# Substitutions in a nanobody designed against RimI

The target is ribosomal protein S18 acetylase RimI from Bacillales.

Target sequence: MHFLSIKWMEWQKQPIEETDSIILRQATLEDYEMRVRLSVSAFGLDEKDARAMESKVFEDNTEMLMIDVNDETVGKIRVSREEGQPWIYGFSILPEHQGKRRGRKVLRRVIQEQGSTGYSIYLEVETKNDHALGLYKSVGFKVVHVQDYYRYQRV

Starting nanobody, numbered sequentially rather than by an antibody scheme: QVQLVESGGGLVQAGGSLRLSCTASGRISRIVLSAWFRQAPGKEREFLATVTWPSGMAYYMDSVKGRFTISRDKGKNTVYLQMDSLKPEDTAVYYCTAGTLSNLGTEYWGQGTQVTVSS

Modelled complex:
Amino acid sequence: MHFLSIKWMEWQKQPIEETDSIILRQATLEDYEMRVRLSVSAFGLDEKDARAMESKVFEDNTEMLMIDVNDETVGKIRVSREEGQPWIYGFSILPEHQGKRRGRKVLRRVIQEQGSTGYSIYLEVETKNDHALGLYKSVGFKVVHVQDYYRYQRV
Amino acid sequence: QVQLVESGGGLVQAGGSLRLSCTASGRISRIVLSAWFRQAPGKEREFLATVTWPSGMAYYMDSVKGRFTISRDKGKNTVYLQMDSLKPEDTAVYYCTAGTLSNLGTEYWGQGTQVTVSS
């Protein structure tokens, strides 16, 4: 019986529309409470776990970016580089700022800033997350691998 | 090109704990996914848990969730399986796997390490 599918997606290097209203900036310690709020709302963590996780963000060798729209911080995203290949994860936007149009604009900005000559951008998404899958496809990501895991069962 | 070596298996009493390690060597750049499986004599191989290397996100089968913890250490090219509250039905050969970015459809497998849980 099928248990888990993880989809690995690759940006296909299509031209993207530039957006000037979305600013990606490096997170600072002053962003701590916002990062906690985002992690609780997006990942279902209880507040204690979210605080523990976000207190260690600068001890990690990954990049944490805050997403600003019209001078208001509305989200965050993390970037890890695996031998120069950017992997994005932890993308979250506050519920009051969500929408397909906004999500796409933010992702296009991330792609514009994180894409480089000779490298593409990767991400992982669990198969059951249909909304995220559709959003990533809409900005030029394509599924390049599906990793399936099965539960052992007697027949 | 990539070799995986499991260690940490052995004999343990029911209720005990073991920590398995799986260290990658060779051309080990670009590992992006690791997993643990087990196979008891006369049974089919069973998926247990997986971890993604870029994010560290872990996924578990219900039979081991809460008792087993998978993690990875990028600096040591090592994936771990912490096994707590062991039961006799956990007796099996445990295998680690790894997938690389350049070869996402191909999994490398270790030789296995025996875990025996006595009642």

All structures and outcomes here come from computation, and none has been measured in an experiment.

## Round 1: p.Thr50Leu

Against the parent sequence, meaning the best design so far, p.Thr50Leu is predicted to bind far worse. Binder Thr50, in CDR2, hydrogen-bonds to target Tyr149 and packs against it. With leucine, no reliable binding pose emerges, which suggests that the site needs the hydroxyl, a small side chain or both.

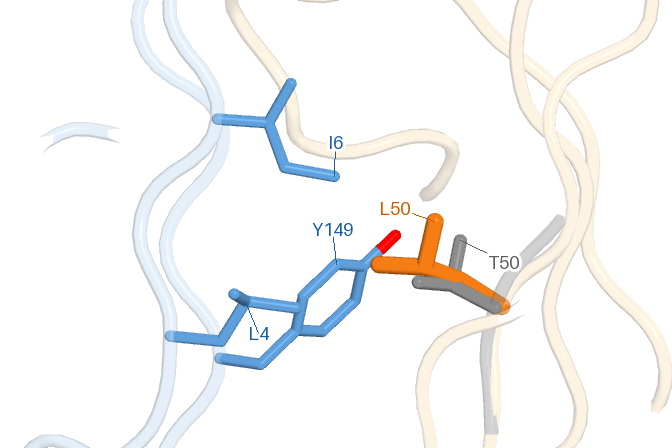
The p.Thr50Leu variant laid onto the parent pose, with the old side chain gray, the new one orange and target Leu4, Ile6 and Tyr149 blue. The close-ups each come from a single predicted structure, whose polar contacts are dashed; a bond that most other predictions lack is treated as absent in the text.

## Round 2: p.Ser55Arg

Predicted binding strength for the p.Ser55Arg variant is far lower than for the parent sequence. Ser55 in CDR2 rests on target Tyr89 and hydrogen-bonds to target Glu124. Arginine could in principle pair with that glutamate, but the variant cannot be placed with confidence, perhaps because the long side chain lacks room.

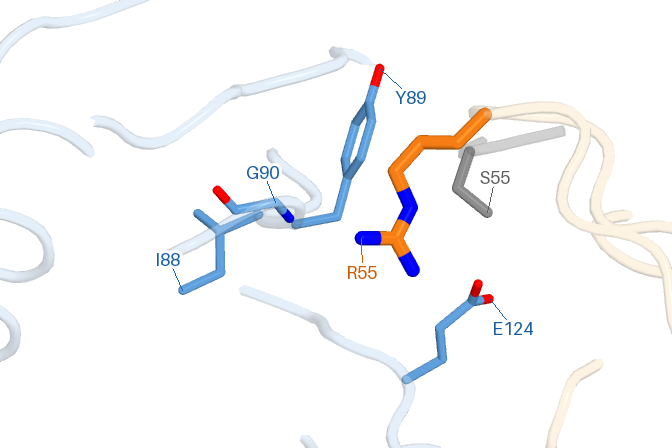
The p.Ser55Arg variant laid onto the parent pose, with target Tyr89 and Glu124.

## Round 3: p.Leu33Gln

Modelled affinity after p.Leu33Gln stands far below that of the parent sequence. Leu33 in CDR1 lies against target Trp8 and Gln147, whereas the variant has no dependable pose. A polar amide is probably a poor replacement for hydrocarbon beside the tryptophan ring.

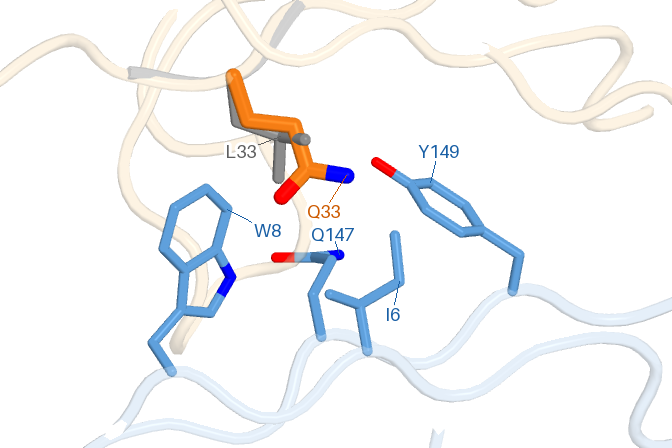
The p.Leu33Gln variant laid onto the parent pose, with target Trp8 and Gln147.

## Round 4: p.Pro54Ser

Compared with the parent sequence, p.Pro54Ser is computed to be far worse. Pro54 in CDR2 sits against target Trp87, and with serine the complex becomes uncertain. The small polar residue plausibly offers too little nonpolar surface to the indole.

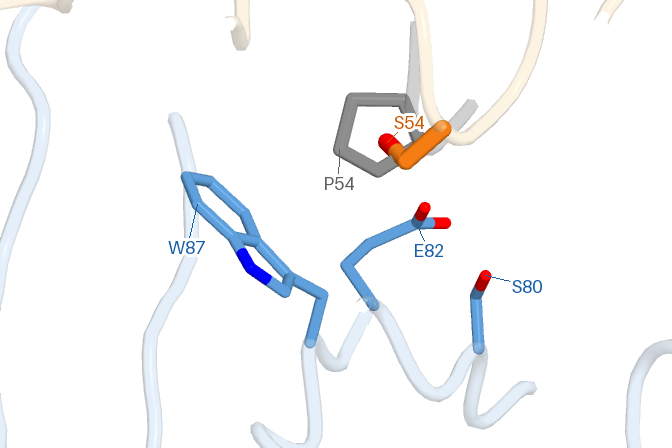
The p.Pro54Ser variant laid onto the parent pose, with target Glu82 and Trp87.

## Round 5: p.Arg30Ile

Computed binding strength for the p.Arg30Ile variant seems level with the parent sequence. Arg30 in CDR1 contacts target Glu83 and forms a salt bridge with it, while isoleucine packs against target Glu82 and Glu83. The charge pair appears dispensable, or the added packing offsets its loss. The parent sequence keeps arginine.

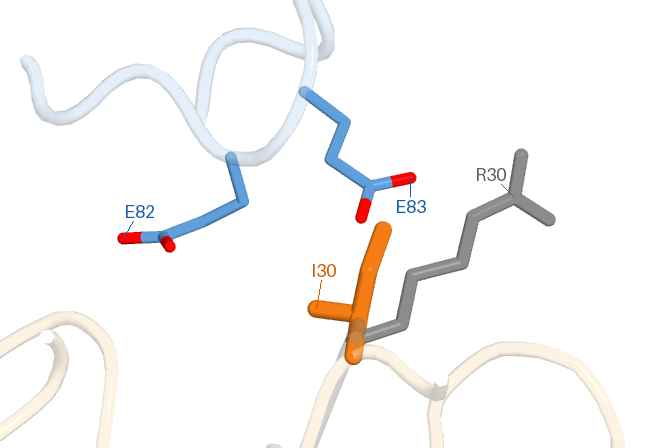
The p.Arg30Ile substitution beside target Glu82 and Glu83.

## Round 6: p.Ala35Met

Predicted affinity after p.Ala35Met falls far below that of the parent sequence. The methyl group of Ala35 in CDR1 meets target Tyr149. Methionine is also nonpolar but yields no credible pose, so its greater size is the likely problem.

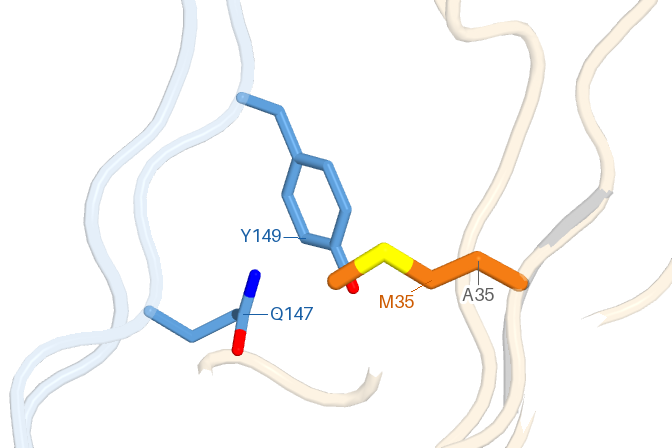
The p.Ala35Met variant laid onto the parent pose, with target Gln147 and Tyr149.

## Round 7: p.Glu107Tyr

Relative to the parent sequence, p.Glu107Tyr is predicted to be worse. Glu107 in CDR3 only grazes target Gln147 and Tyr149, yet exchanging its carboxylate for an aromatic ring leaves the binder's placement in doubt. Such faint contacts do not explain the decline.

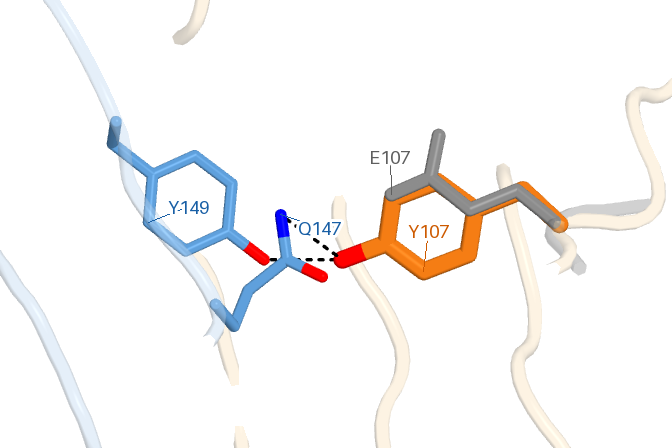
The p.Glu107Tyr substitution with target Gln147 and Tyr149.

## Round 8: p.Gly105Asn

Modelled binding strength for the p.Gly105Asn variant is about equal to that of the parent sequence. Gly105 in CDR3 makes only marginal contact with target His145, as does asparagine. The amide apparently finds no useful partner, and glycine stays.

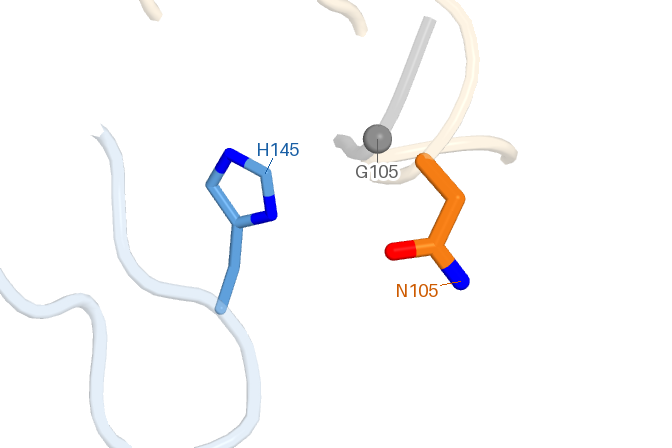
The p.Gly105Asn substitution near target His145.

## Round 9: p.Pro54Asn

Expected affinity after p.Pro54Asn stands far below that of the parent sequence. The CDR2 proline packs against target Trp87, and asparagine, like serine, gives no trustworthy complex. Two polar replacements with the same result point to a need for hydrophobic contact.

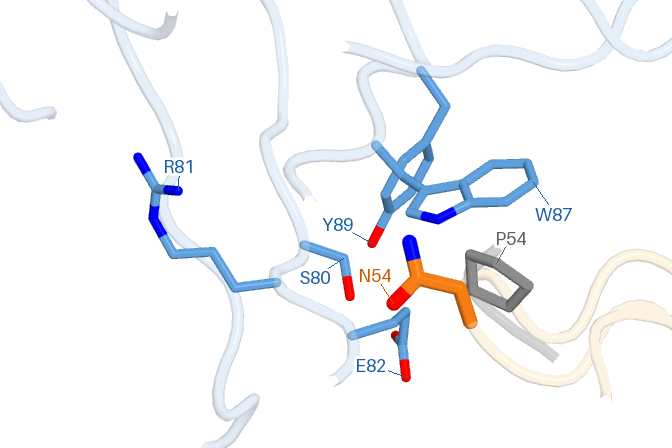
The p.Pro54Asn variant laid onto the parent pose, with target Glu82, Trp87 and Tyr89.

## Round 10: p.Thr50Lys

Against the parent sequence, p.Thr50Lys is modelled as far worse. Lysine removes the CDR2 hydroxyl that bonds to target Tyr149, and the pose is again unresolved. A charged residue and a nonpolar one now both do poorly, consistent with a snug site suited to threonine.

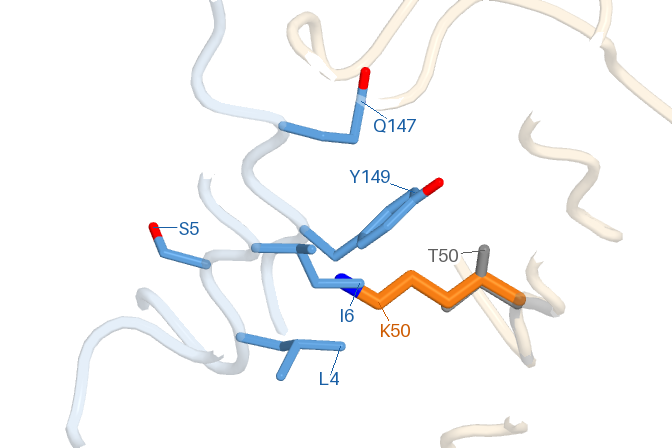
The p.Thr50Lys variant laid onto the parent pose, with target Leu4, Ile6 and Tyr149.

## Round 11: p.Thr52Arg

Predicted binding strength for the p.Thr52Arg variant is far lower than for the parent sequence. Thr52 in CDR2 touches and hydrogen-bonds to target Glu124, while the variant has no well-defined pose. As at binder position 55, arginine's bulk seems to outweigh any attraction to the glutamate.

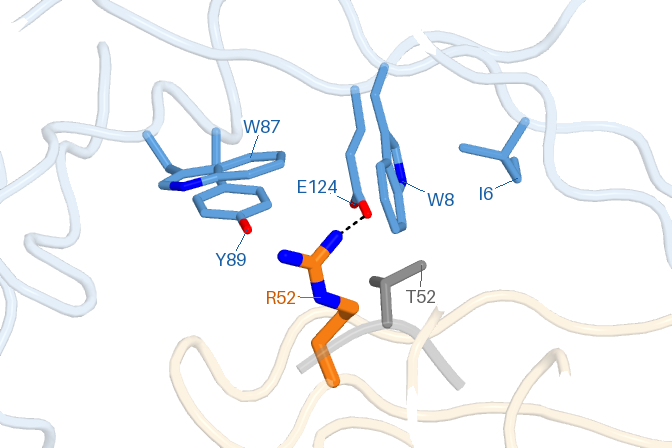
The p.Thr52Arg substitution with target Trp8, Trp87 and Glu124.

## Round 12: p.Gly105Ala

Computed affinity after p.Gly105Ala stands below that of the parent sequence. Gly105 in CDR3 merely brushes target His145, yet alanine makes the placement unreliable. The contacts do not account for this, and simple crowding is unlikely because the larger asparagine is tolerated.

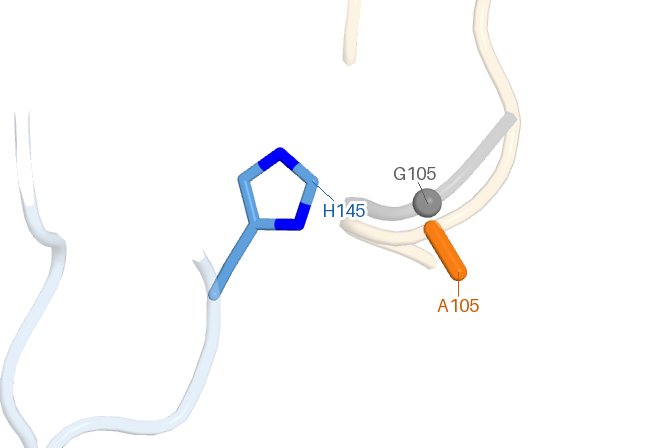
The p.Gly105Ala substitution near target His145.

## Round 13: p.Ser102Arg

Compared with the parent sequence, p.Ser102Arg is predicted to bind better, and it is carried forward. Ser102 in CDR3 has no consistent partner, whereas arginine reaches target Glu83 to form a salt bridge.

Elsewhere, binder framework residues Arg45 and Phe47 gain backbone-to-backbone hydrogen bonds with target Gln153 and Arg151, respectively. Binder Leu104 gains packing against target Trp8 but loses its backbone hydrogen bond to target His145. The benefit may come from both the charge pair and these wider adjustments.

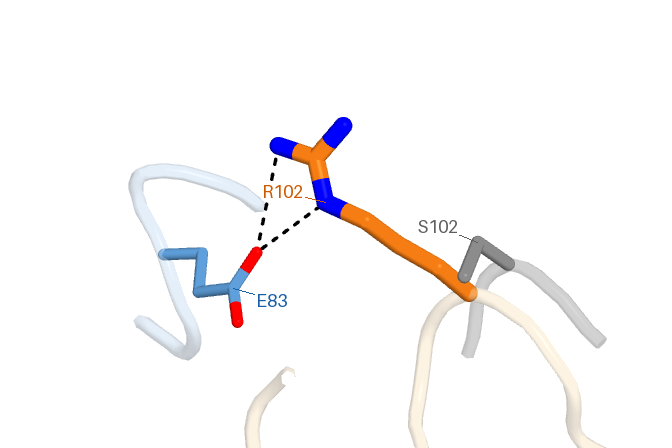
The p.Ser102Arg substitution with target Glu83.

## Round 14: p.Leu104Val

Modelled binding strength for the p.Leu104Val variant is lower than for the new parent sequence. Leu104 in CDR3 spans target Trp8 and His145, but valine retains only the histidine contact. Binder Thr52 also loses contact with that tryptophan. Valine is probably too short to cover this aromatic patch.

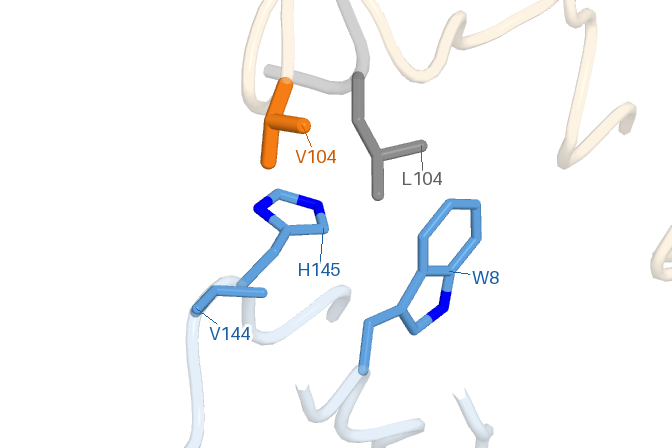
The p.Leu104Val substitution with target Trp8 and His145.

## Round 15: p.Gly99Lys

Predicted affinity after p.Gly99Lys stands level with that of the parent sequence, which is retained. Gly99 in CDR3 makes no lasting contact, while lysine hydrogen-bonds to target His145 and Gln147 and lies against the latter. Binder Leu104 also recovers its backbone bond to target His145.

However, binder Phe47 loses its backbone bond to target Arg151, and binder Glu46 and Thr52 lose their packing against target Tyr152 and Trp8, respectively. The gains and losses appear to cancel.

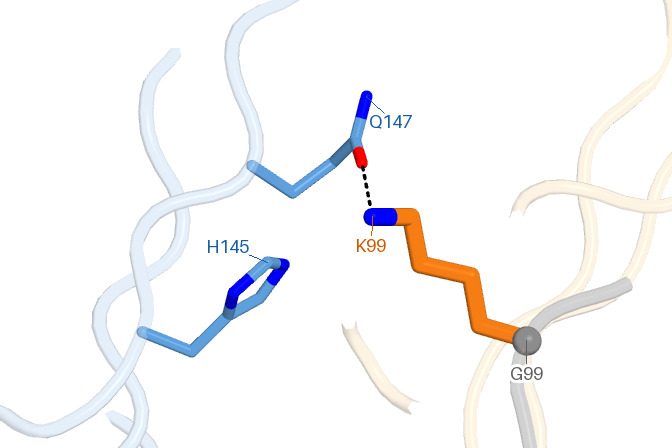
The p.Gly99Lys substitution with target His145 and Gln147.

## Round 16: p.Tyr59Phe

Relative to the parent sequence, p.Tyr59Phe is computed to be worse. Tyr59 in CDR2 rests on target Leu4 and Ile6, and phenylalanine keeps both contacts and adds target Glu126. Binder Leu101 gains packing against target Gln85, while the binder's Leu104 backbone and Glu107 gain hydrogen bonds to target His145 and Gln147, respectively.

In the framework, Phe37 loses contact with target Gln153, and Arg45 and Phe47 lose their backbone bonds to target Gln153 and Arg151. These losses may outweigh the gains, although the contacts do not show why removing a hydroxyl causes them.

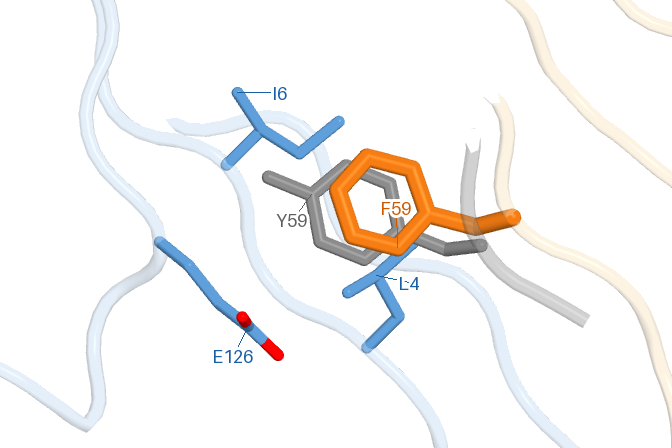
The p.Tyr59Phe substitution with target Leu4, Ile6 and Glu126.

## Round 17: p.Pro54Ile

Predicted binding strength for the p.Pro54Ile variant is higher than for the parent sequence, and the substitution is kept. In this parent, Pro54 in CDR2 contacts target Glu82 and Trp87, and its backbone hydrogen-bonds to target Tyr89. Isoleucine gives up that bond but packs against all three.

Binder Leu33 adds contact with target Tyr149, and binder Leu104 regains its backbone bond to target His145. Binder Thr52 and Tyr59 lose their packing against target Trp8 and Ile6, respectively, and binder Lys74 loses a hydrogen bond to target Ser80. Taken with the serine and asparagine results, this suggests that the target's two aromatic rings favor a hydrophobic partner, which need not be proline.

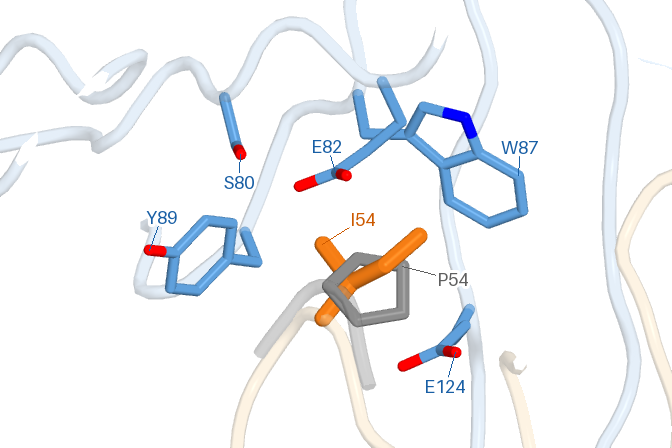
The p.Pro54Ile substitution with target Glu82, Trp87 and Tyr89.

## Final design and target preferences

The best design is p.Ser102Arg + p.Pro54Ile. It is predicted to bind far better than the starting nanobody, with moderate confidence in the modelled interface.

Final sequence: QVQLVESGGGLVQAGGSLRLSCTASGRISRIVLSAWFRQAPGKEREFLATVTWISGMAYYMDSVKGRFTISRDKGKNTVYLQMDSLKPEDTAVYYCTAGTLRNLGTEYWGQGTQVTVSS

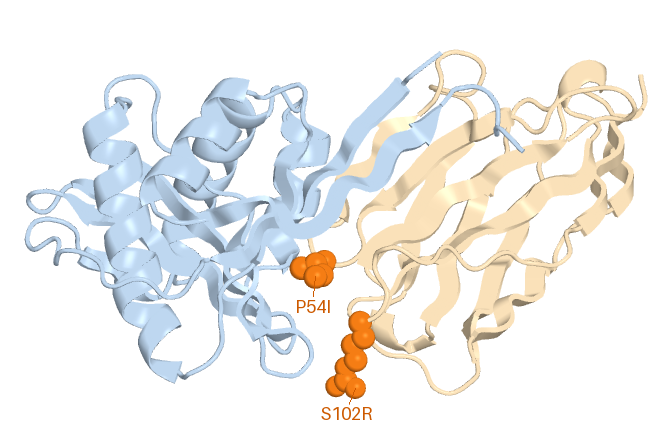
The whole final complex, with the target pale blue, the binder pale orange and the side chains that differ from the start as orange spheres.

The predictions favor hydrophobic side chains long enough to cover the target's aromatic residues: binder Ile54 on target Trp87 and Tyr89, and binder Leu33 and Leu104 on target Trp8. They favor small residues at binder Ala35 and Thr50, beside target Tyr149, and at binder Thr52 and Ser55, beside target Glu124, with hydroxyls at positions 50 and 55 supplying hydrogen bonds. Positive charge is favored at binder position 102, within reach of target Glu83. Framework residues 44 to 47 extend the interface along target Arg151 to Gln153.

On the binder, the predictions argue against polar residues at 33 and 54, bulky ones at 35, 50, 52 and 55, and a shorter side chain at 104. For less clear reasons, they also disfavor phenylalanine at 59, alanine at 105 and tyrosine at 107. Added local contacts do not ensure a predicted gain, so each is best weighed against what is lost elsewhere in the interface.